# Side-chain swaps in a minibinder against a MecI family regulator

The starting design is a helical minibinder of 92 residues, set against a MecI family transcriptional regulator from Planctomycetota.

Target sequence: MKDYKLTNYELELMDVIWRQGEATVQDVCNSLSRELAYTTVMTTLSLLVNKKKVLNRVKQGRSYLYRPTVTRDEVSVFVLDHVKKVLLEDSPSKFVLSFLENEEISDDDIAAIKKAIHKLEKKR

Starting binder: GKKLTKAEKKSLLAKAAKKNPEFAEIIAEVGTLIFDIIEEEYGDDDISYDELADGIIDFFKDLYEVAKEEHNETHDDEFTDENFLDFLKEYV

Computed backbone of the complex, before any changes:
Amino acid sequence: MKDYKLTNYELELMDVIWRQGEATVQDVCNSLSRELAYTTVMTTLSLLVNKKKVLNRVKQGRSYLYRPTVTRDEVSVFVLDHVKKVLLEDSPSKFVLSFLENEEISDDDIAAIKKAIHKLEKKR
Amino acid sequence: GKKLTKAEKKSLLAKAAKKNPEFAEIIAEVGTLIFDIIEEEYGDDDISYDELADGIIDFFKDLYEVAKEEHNETHDDEFTDENFLDFLKEYV
Repeated sequence: MKDYKLTNYELELMDVIWRQGEATVQDVCNSLSRELAYTTVMTTLSLLVNKKKVLNRVKQGRSYLYRPTVTRDEVSVFVLDHVKKVLLEDSPSKFVLSFLENEEISDDDIAAIKKAIHKLEKKR
Repeated sequence: GKKLTKAEKKSLLAKAAKKNPEFAEIIAEVGTLIFDIIEEEYGDDDISYDELADGIIDFFKDLYEVAKEEHNETHDDEFTDENFLDFLKEYV
């Protein structure tokens, strides 16, 4: 069963793989903004395959090629739903309002939010 | 390829702990799990026992800094070995 509860470090690795579509351990090492040993990255990717099941891998020559089994959007939805349920009493309005109060919102973002609200009103 | 015996794994983990006494307790608690992952990834390749021990050390050193950084972003108190062990247990 897939485990979408990822640490910040695990998300950093997933981000590299989502951006590249597929990656070797060395590809991930080269793309990270911090220097980690090859064995550190290799071991973490192995855990993401075998324990959390959010990656799979295929052997290609002497190295593995890692691919995501979940999308960035799927992980994002899962995390946001958990925050809503646990911290915001399963309230979409509390979630949206808390986000708007704590972020700088561009005019483009406001327009997009208004468009989304109008779309929801028409579905009524 | 050849798998290490339980005695060989114990010897390598003890060697790693001796080289880095600050990680000795953590290596004793979770070292076998991490060792088995590293060993599987090398499979049939010829790799020295020193290289395997160094890989374990590199893993713990790197993850220590990762866990410390995450702790310091959210806490004002000192990062402890117990915090690192808890990170590894939930992470792994």

All structures and outcomes here are computed, and none has been checked by experiment.

On binder helix 2, Ile34, Ile37, Ile38 and Tyr42 cover a patch formed by target Met42, Thr43 and Leu47, while Glu41 pairs with target Arg57. On helix 3, Phe59 rests against target Thr40 and Thr43, Asp62 hydrogen-bonds to target Thr40 and the Ala37 backbone, and Leu63 and Val66 meet target Tyr9. Helix 4 adds Tyr91, against target Tyr9 and Glu10.

Each mutant is compared with the template, the best design so far.

## I34F/D62W/E70A

The predicted consequence of I34F/D62W/E70A is greatly weakened binding. No reliable pose emerges. Tryptophan cannot reproduce the carboxylate's hydrogen bonds to target Ala37 and Thr40, nor alanine the glutamate's bond to the target Tyr9 backbone, so lost polar anchoring is a plausible cause.

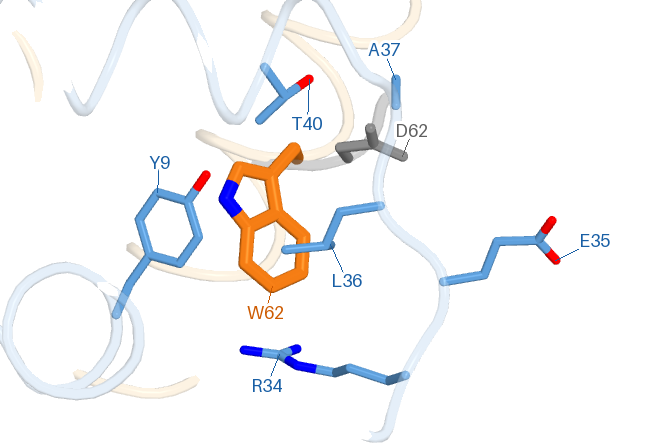
Binder swap D62W, with the old side chain gray, the new one orange, and target residues including Leu36, Ala37 and Thr40 blue. Here and below, any dashes link polar atoms that lie close in one sampled model; the discussion ignores those that don't recur across predictions.

## E41Q/V66I

E41Q/V66I in the binder is expected to raise affinity. Gln41 stays against target Tyr64 but gives up Met42 and the Arg57 salt bridge. Ile66, one carbon larger than valine, keeps target Tyr9 and also reaches Leu36, which may outweigh that loss. Binder Leu63 leaves target Tyr9, while binder Glu90 and Tyr91 gain backbone hydrogen bonds to target Lys51. This mutant becomes the template.

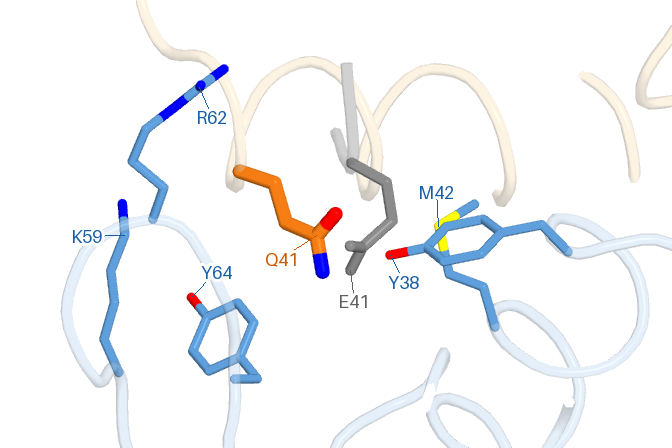
E41Q near target Met42 and Tyr64, with the old binder laid onto the new pose.

## E40F/D58L/Y91E

For E40F/D58L/Y91E, predicted affinity falls steeply, with no dependable pose. In the template, Glu40 bonds to target Arg57, Lys59 and Tyr64, Asp58 touches target Ala37, and Tyr91 lies against target Leu47 and hydrogen-bonds to Thr44. Removing both a salt bridge and a well-packed ring probably costs too much.

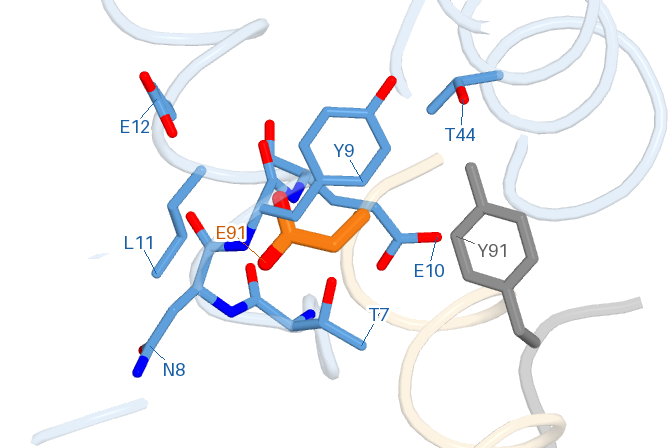
Y91E on the template's pose, near target Tyr9, Glu10 and Thr44.

## I34L/I66D/V92W

One would expect I34L/I66D/V92W to bind far more weakly than the template. The binder cannot be placed with confidence. Asp66 would put charge against target Tyr9 and Leu36, a likely penalty, though Leu34 near target Thr43 or the bulky Trp92 near target Lys51 may contribute.

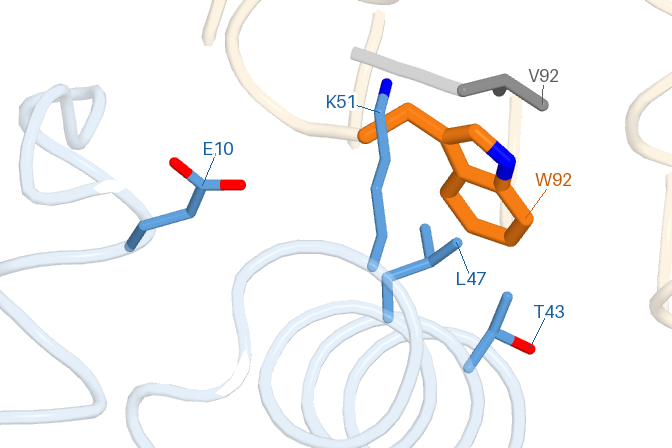
V92W on the template's pose, near target Leu47 and Lys51.

## L33R/E40K

The modelled consequence of L33R/E40K is much weaker binding, without a settled pose. Leu33 offers a nonpolar surface to target Thr43 and Leu47, which arginine would suit poorly. Lys40 reverses the charge facing target Arg57 and may turn attraction into repulsion.

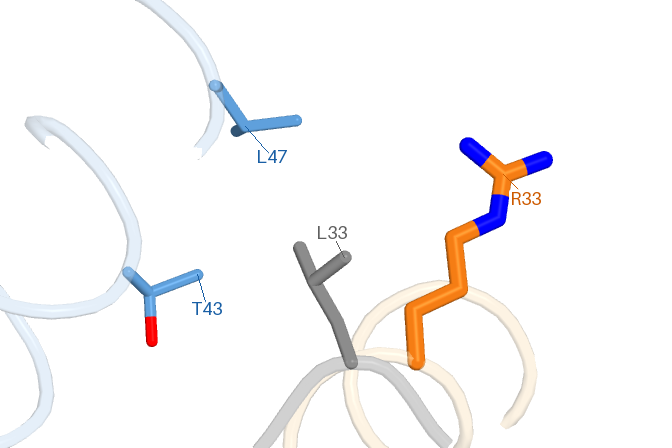
L33R on the template's pose, beside target Thr43 and Leu47.

## Q41L/F59E/I66L

Q41L/F59E/I66L is expected to lower affinity sharply, and gives no trustworthy pose. The likeliest cause is a carboxylate where the Phe59 ring covers target Thr40 and Thr43. The two leucines may also disturb packing on target Tyr64, Tyr9 and Leu36.

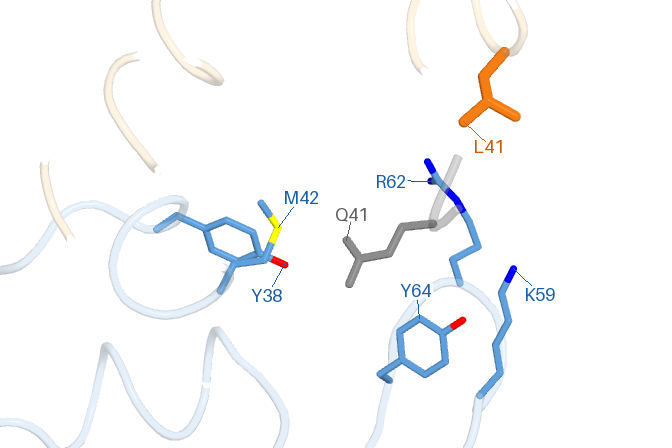
Q41L on the template's pose, near target Met42 and Tyr64.

## I34N/F87Y/E90D

For I34N/F87Y/E90D, computed affinity rises. Tyr87 reaches target Thr7, where phenylalanine has no lasting contact. Asp90 exchanges a backbone bond to target Lys51 for a salt bridge with Lys52, despite the like charge of target Glu10 nearby. Position 34 only grazes target Thr43 either way, so the gain plausibly comes from helix 4. All three swaps carry forward.

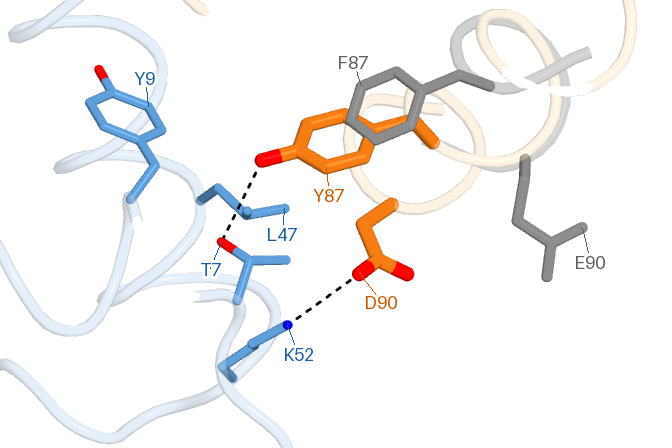
E90D and F87Y near target Thr7 and Lys52, with the old binder laid onto the new pose.

## F59Y/D62L/D90A

One would expect F59Y/D62L/D90A to bind much more weakly. No convincing pose is found. Leu62 cannot supply side-chain hydrogen bonds to target Ala37 and Thr40, Ala90 cannot pair with target Lys52, and Tyr59 adds a hydroxyl at a packed surface. Any of these could matter.

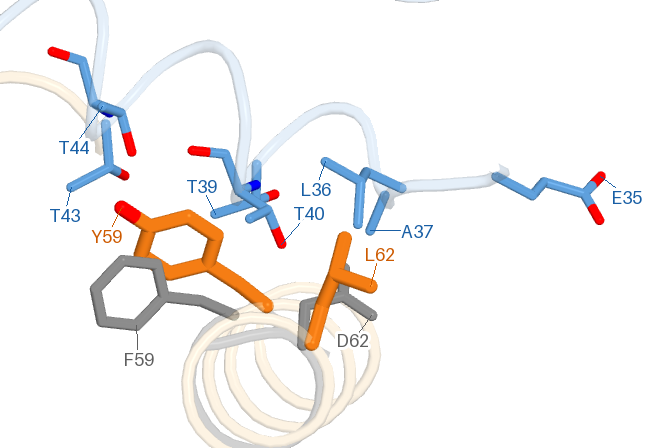
F59Y and D62L on the template's pose, near target Ala37, Thr40 and Thr43.

## Y87L/Y91L

Y87L/Y91L brings a large predicted loss of binding. Leu87 lets go of target Thr7. Whereas Tyr91 covers target Thr43, Thr44 and Leu47 and hydrogen-bonds to Thr44, Leu91 merely brushes target Leu47 and Lys51. The pose shifts and binder Ile37 and Glu70 lose contacts too, suggesting that the shorter side chains seat the binder poorly.

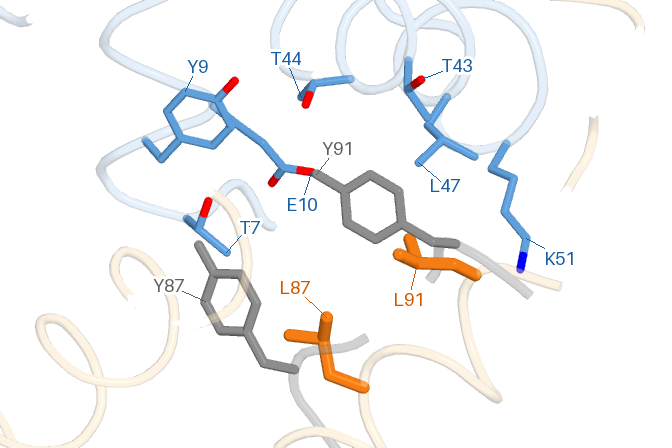
Y91L and Y87L near target Thr7, Thr44 and Leu47.

## I37N/E40D/F59N/Y91S

I37N/E40D/F59N/Y91S is expected to lower affinity greatly. Asn37 and Ser91 give up most of their predecessors' packing along the target helix from Thr43 to Leu47, and Asp40 loses target Arg57. Asn59 gains a hydrogen bond to target Thr43, apparently poor compensation for the lost nonpolar cover.

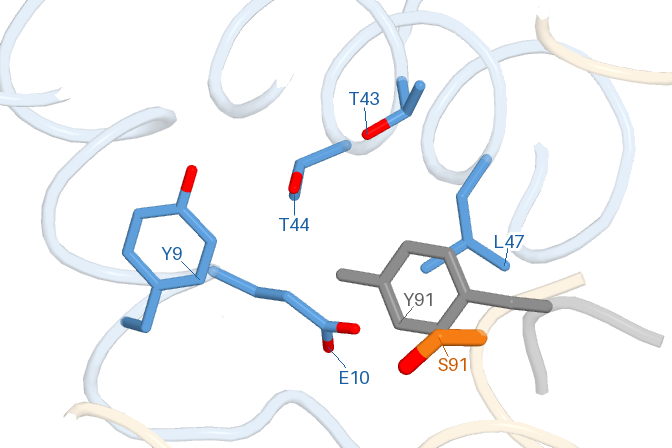
Y91S near target Thr43, Thr44 and Leu47.

## I56L/D62S/I66K/E69R

For I56L/D62S/I66K/E69R, predicted affinity falls far below the template's, with no reliable pose. Ile56 scarcely meets target Thr39, so the other swaps are likelier causes. Ser62 may be too short to bridge target Ala37 and Thr40, Lys66 brings charge to target Tyr9 and Leu36, and Arg69 would repel target Arg34, the glutamate's partner.

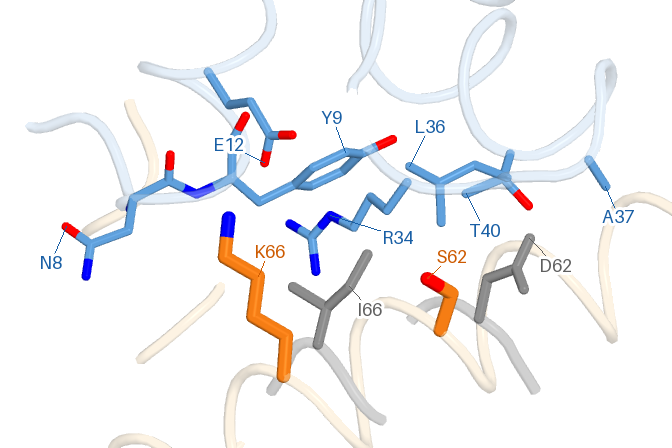
D62S and I66K on the template's pose, near target Tyr9, Leu36 and Thr40.

## N34I/Q41E/L63M/Y91Q

One would expect N34I/Q41E/L63M/Y91Q to bind more tightly. Glu41 keeps target Met42 and adds a salt bridge with Arg57 and a hydrogen bond to target Tyr66. Met63 preserves contact with target Tyr9, and position 34 still skims target Thr43. Gln91 makes only glancing contacts, so the gains at 41, along with new packing of binder Ile37 on target Leu47, may offset the missing ring. This mutant is the new template.

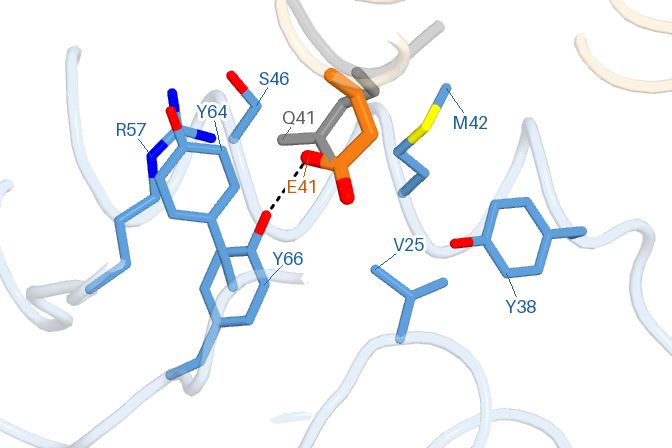
Q41E near target Met42, Arg57 and Tyr66.

## L33K/D58N

The predicted consequence of L33K/D58N is essentially preserved binding. Position 33 now has no steady contact with either side chain, and Asn58 rests on target Ala37 as aspartate does, suggesting that this contact needs no charge. The template is unchanged.

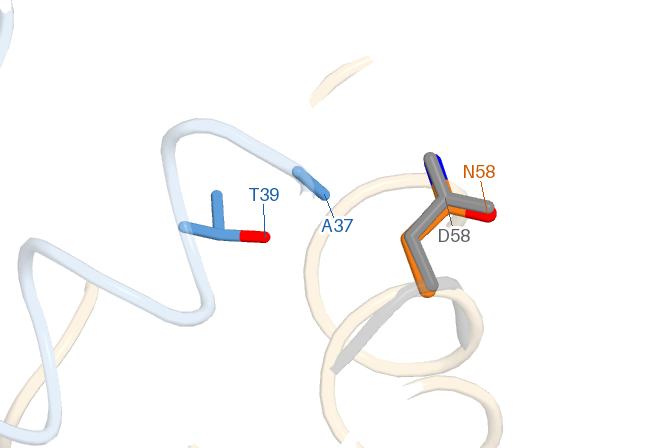
D58N beside target Ala37 and Thr39.

## E41K/G55A/I66F

E41K/G55A/I66F is expected to lower affinity severely, and no dependable pose results. Lys41 would face the like charge of target Arg57. Ala55 may crowd the backbone bond to target Thr39, and Phe66 may be too large beside target Tyr9 and Leu36.

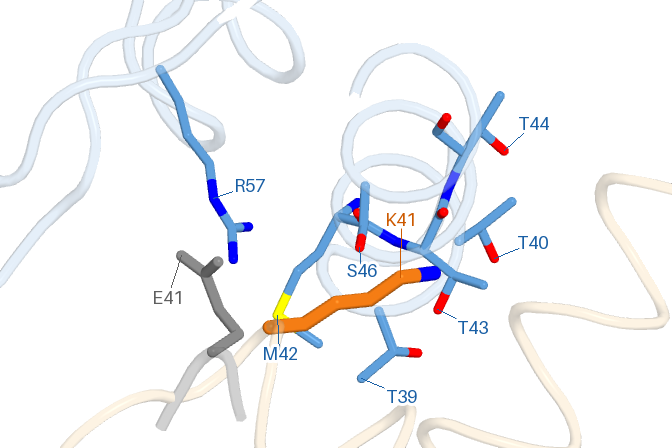
E41K on the template's pose, near target Met42 and Arg57.

## E41P/D62N/E70D

For E41P/D62N/E70D, modelled affinity falls sharply. Pro41 retains target Met42 but loses the bonds to Arg57 and Tyr66, and may distort binder helix 2. The shorter Asp70 no longer bonds to the target Tyr9 backbone. Asn62 keeps the aspartate's contacts, which points toward the other two swaps.

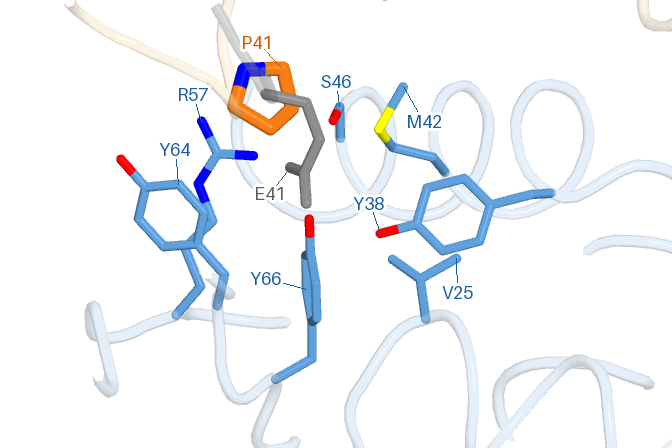
E41P near target Met42, Arg57 and Tyr66.

## D58Y/D62L/V92Y

One would expect D58Y/D62L/V92Y to bind far more weakly, and its placement is uncertain. Leu62 again removes the group that bonds to target Ala37 and Thr40. The new tyrosines add bulk near target Ala37 and Lys51, and their share cannot be separated.

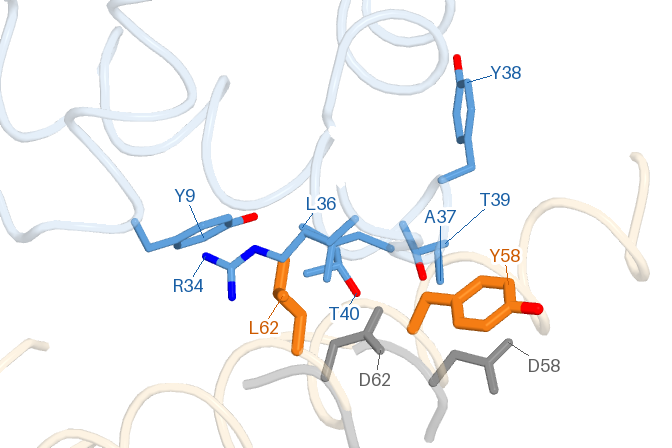
D62L and D58Y on the template's pose, near target Leu36, Ala37 and Thr40.

## S11A/E40D

S11A/E40D leaves predicted binding about the same. In this template neither position holds a steady target contact, before or after, which probably explains the tolerance. Binder Tyr87 slips off target Thr7 at no evident cost. The swaps are not kept.

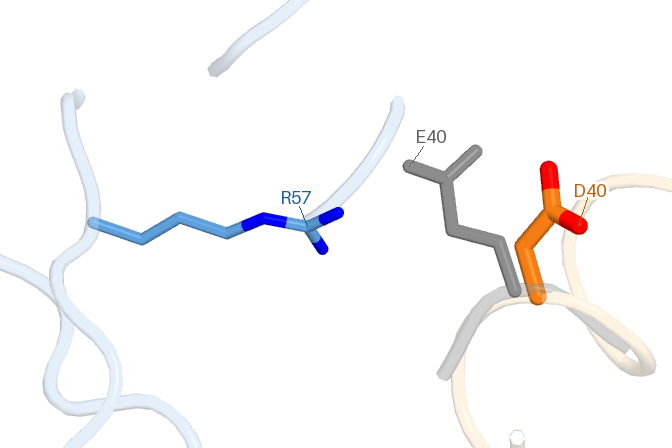
E40D with target Arg57.

## G43A/I56L/D58I

G43A/I56L/D58I is expected to raise affinity. The swapped residues' own contacts do not explain this: Ala43 and Leu56 have no steady ones, and Ile58 only grazes target Ala37 and Thr40. The effect may be indirect, since binder Tyr42 gains a hydrogen bond to target Thr39, Asp44 pairs with target Lys59, and Val92 meets target Leu47. Some contacts lapse, including the bond from binder Glu41 to target Tyr66. These swaps are kept.

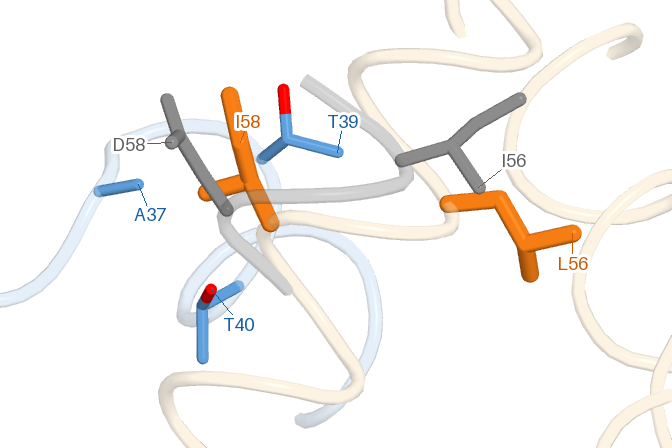
D58I and I56L near target Ala37, Thr39 and Thr40.

## The final design

The best design overall carries G43A/I56L/D58I/L63M/V66I/F87Y/E90D/Y91Q and is predicted to bind far better than the start, with a confidently modelled interface.

Final binder: GKKLTKAEKKSLLAKAAKKNPEFAEIIAEVGTLIFDIIEEEYADDDISYDELADGLIIFFKDMYEIAKEEHNETHDDEFTDENFLDYLKDQV

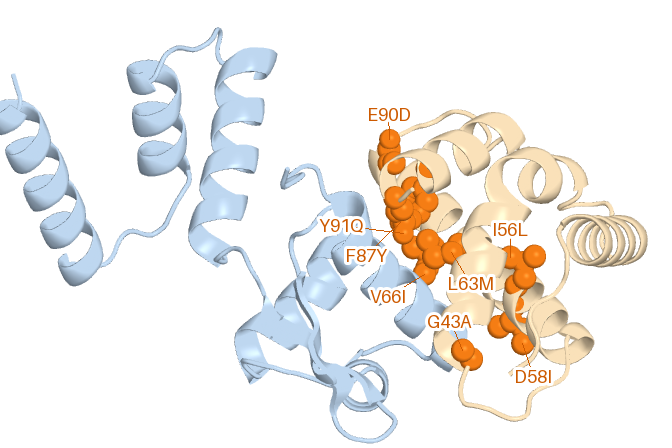
The final complex, with the target pale blue, the binder pale orange, and side chains that differ from the start as orange spheres.

Because every mutant combines swaps, preferences at single positions are inferences. The predictions favor nonpolar cover over target Thr40, Thr43 and Leu47, supplied chiefly by binder Ile37 and Phe59. They also favor isoleucine at binder 66 against target Tyr9 and Leu36, with methionine or leucine at 63.

Around this core, they favor well-placed polar groups: binder Asp62 for target Thr40 and the Ala37 backbone, Glu70 for the target Tyr9 backbone, and acids at 41, 44, 45 and 69 facing target Arg57, Lys59, Arg62 and Arg34, respectively. Glutamine is also workable at binder 41, tyrosine or glutamine serves at 91, and 58 accepts varied chemistry.

They disfavor combinations that put charge at binder 59 or 66, shrink the core to small polar residues, strip hydrogen bonding from 62, or set positive side chains opposite the target's arginines.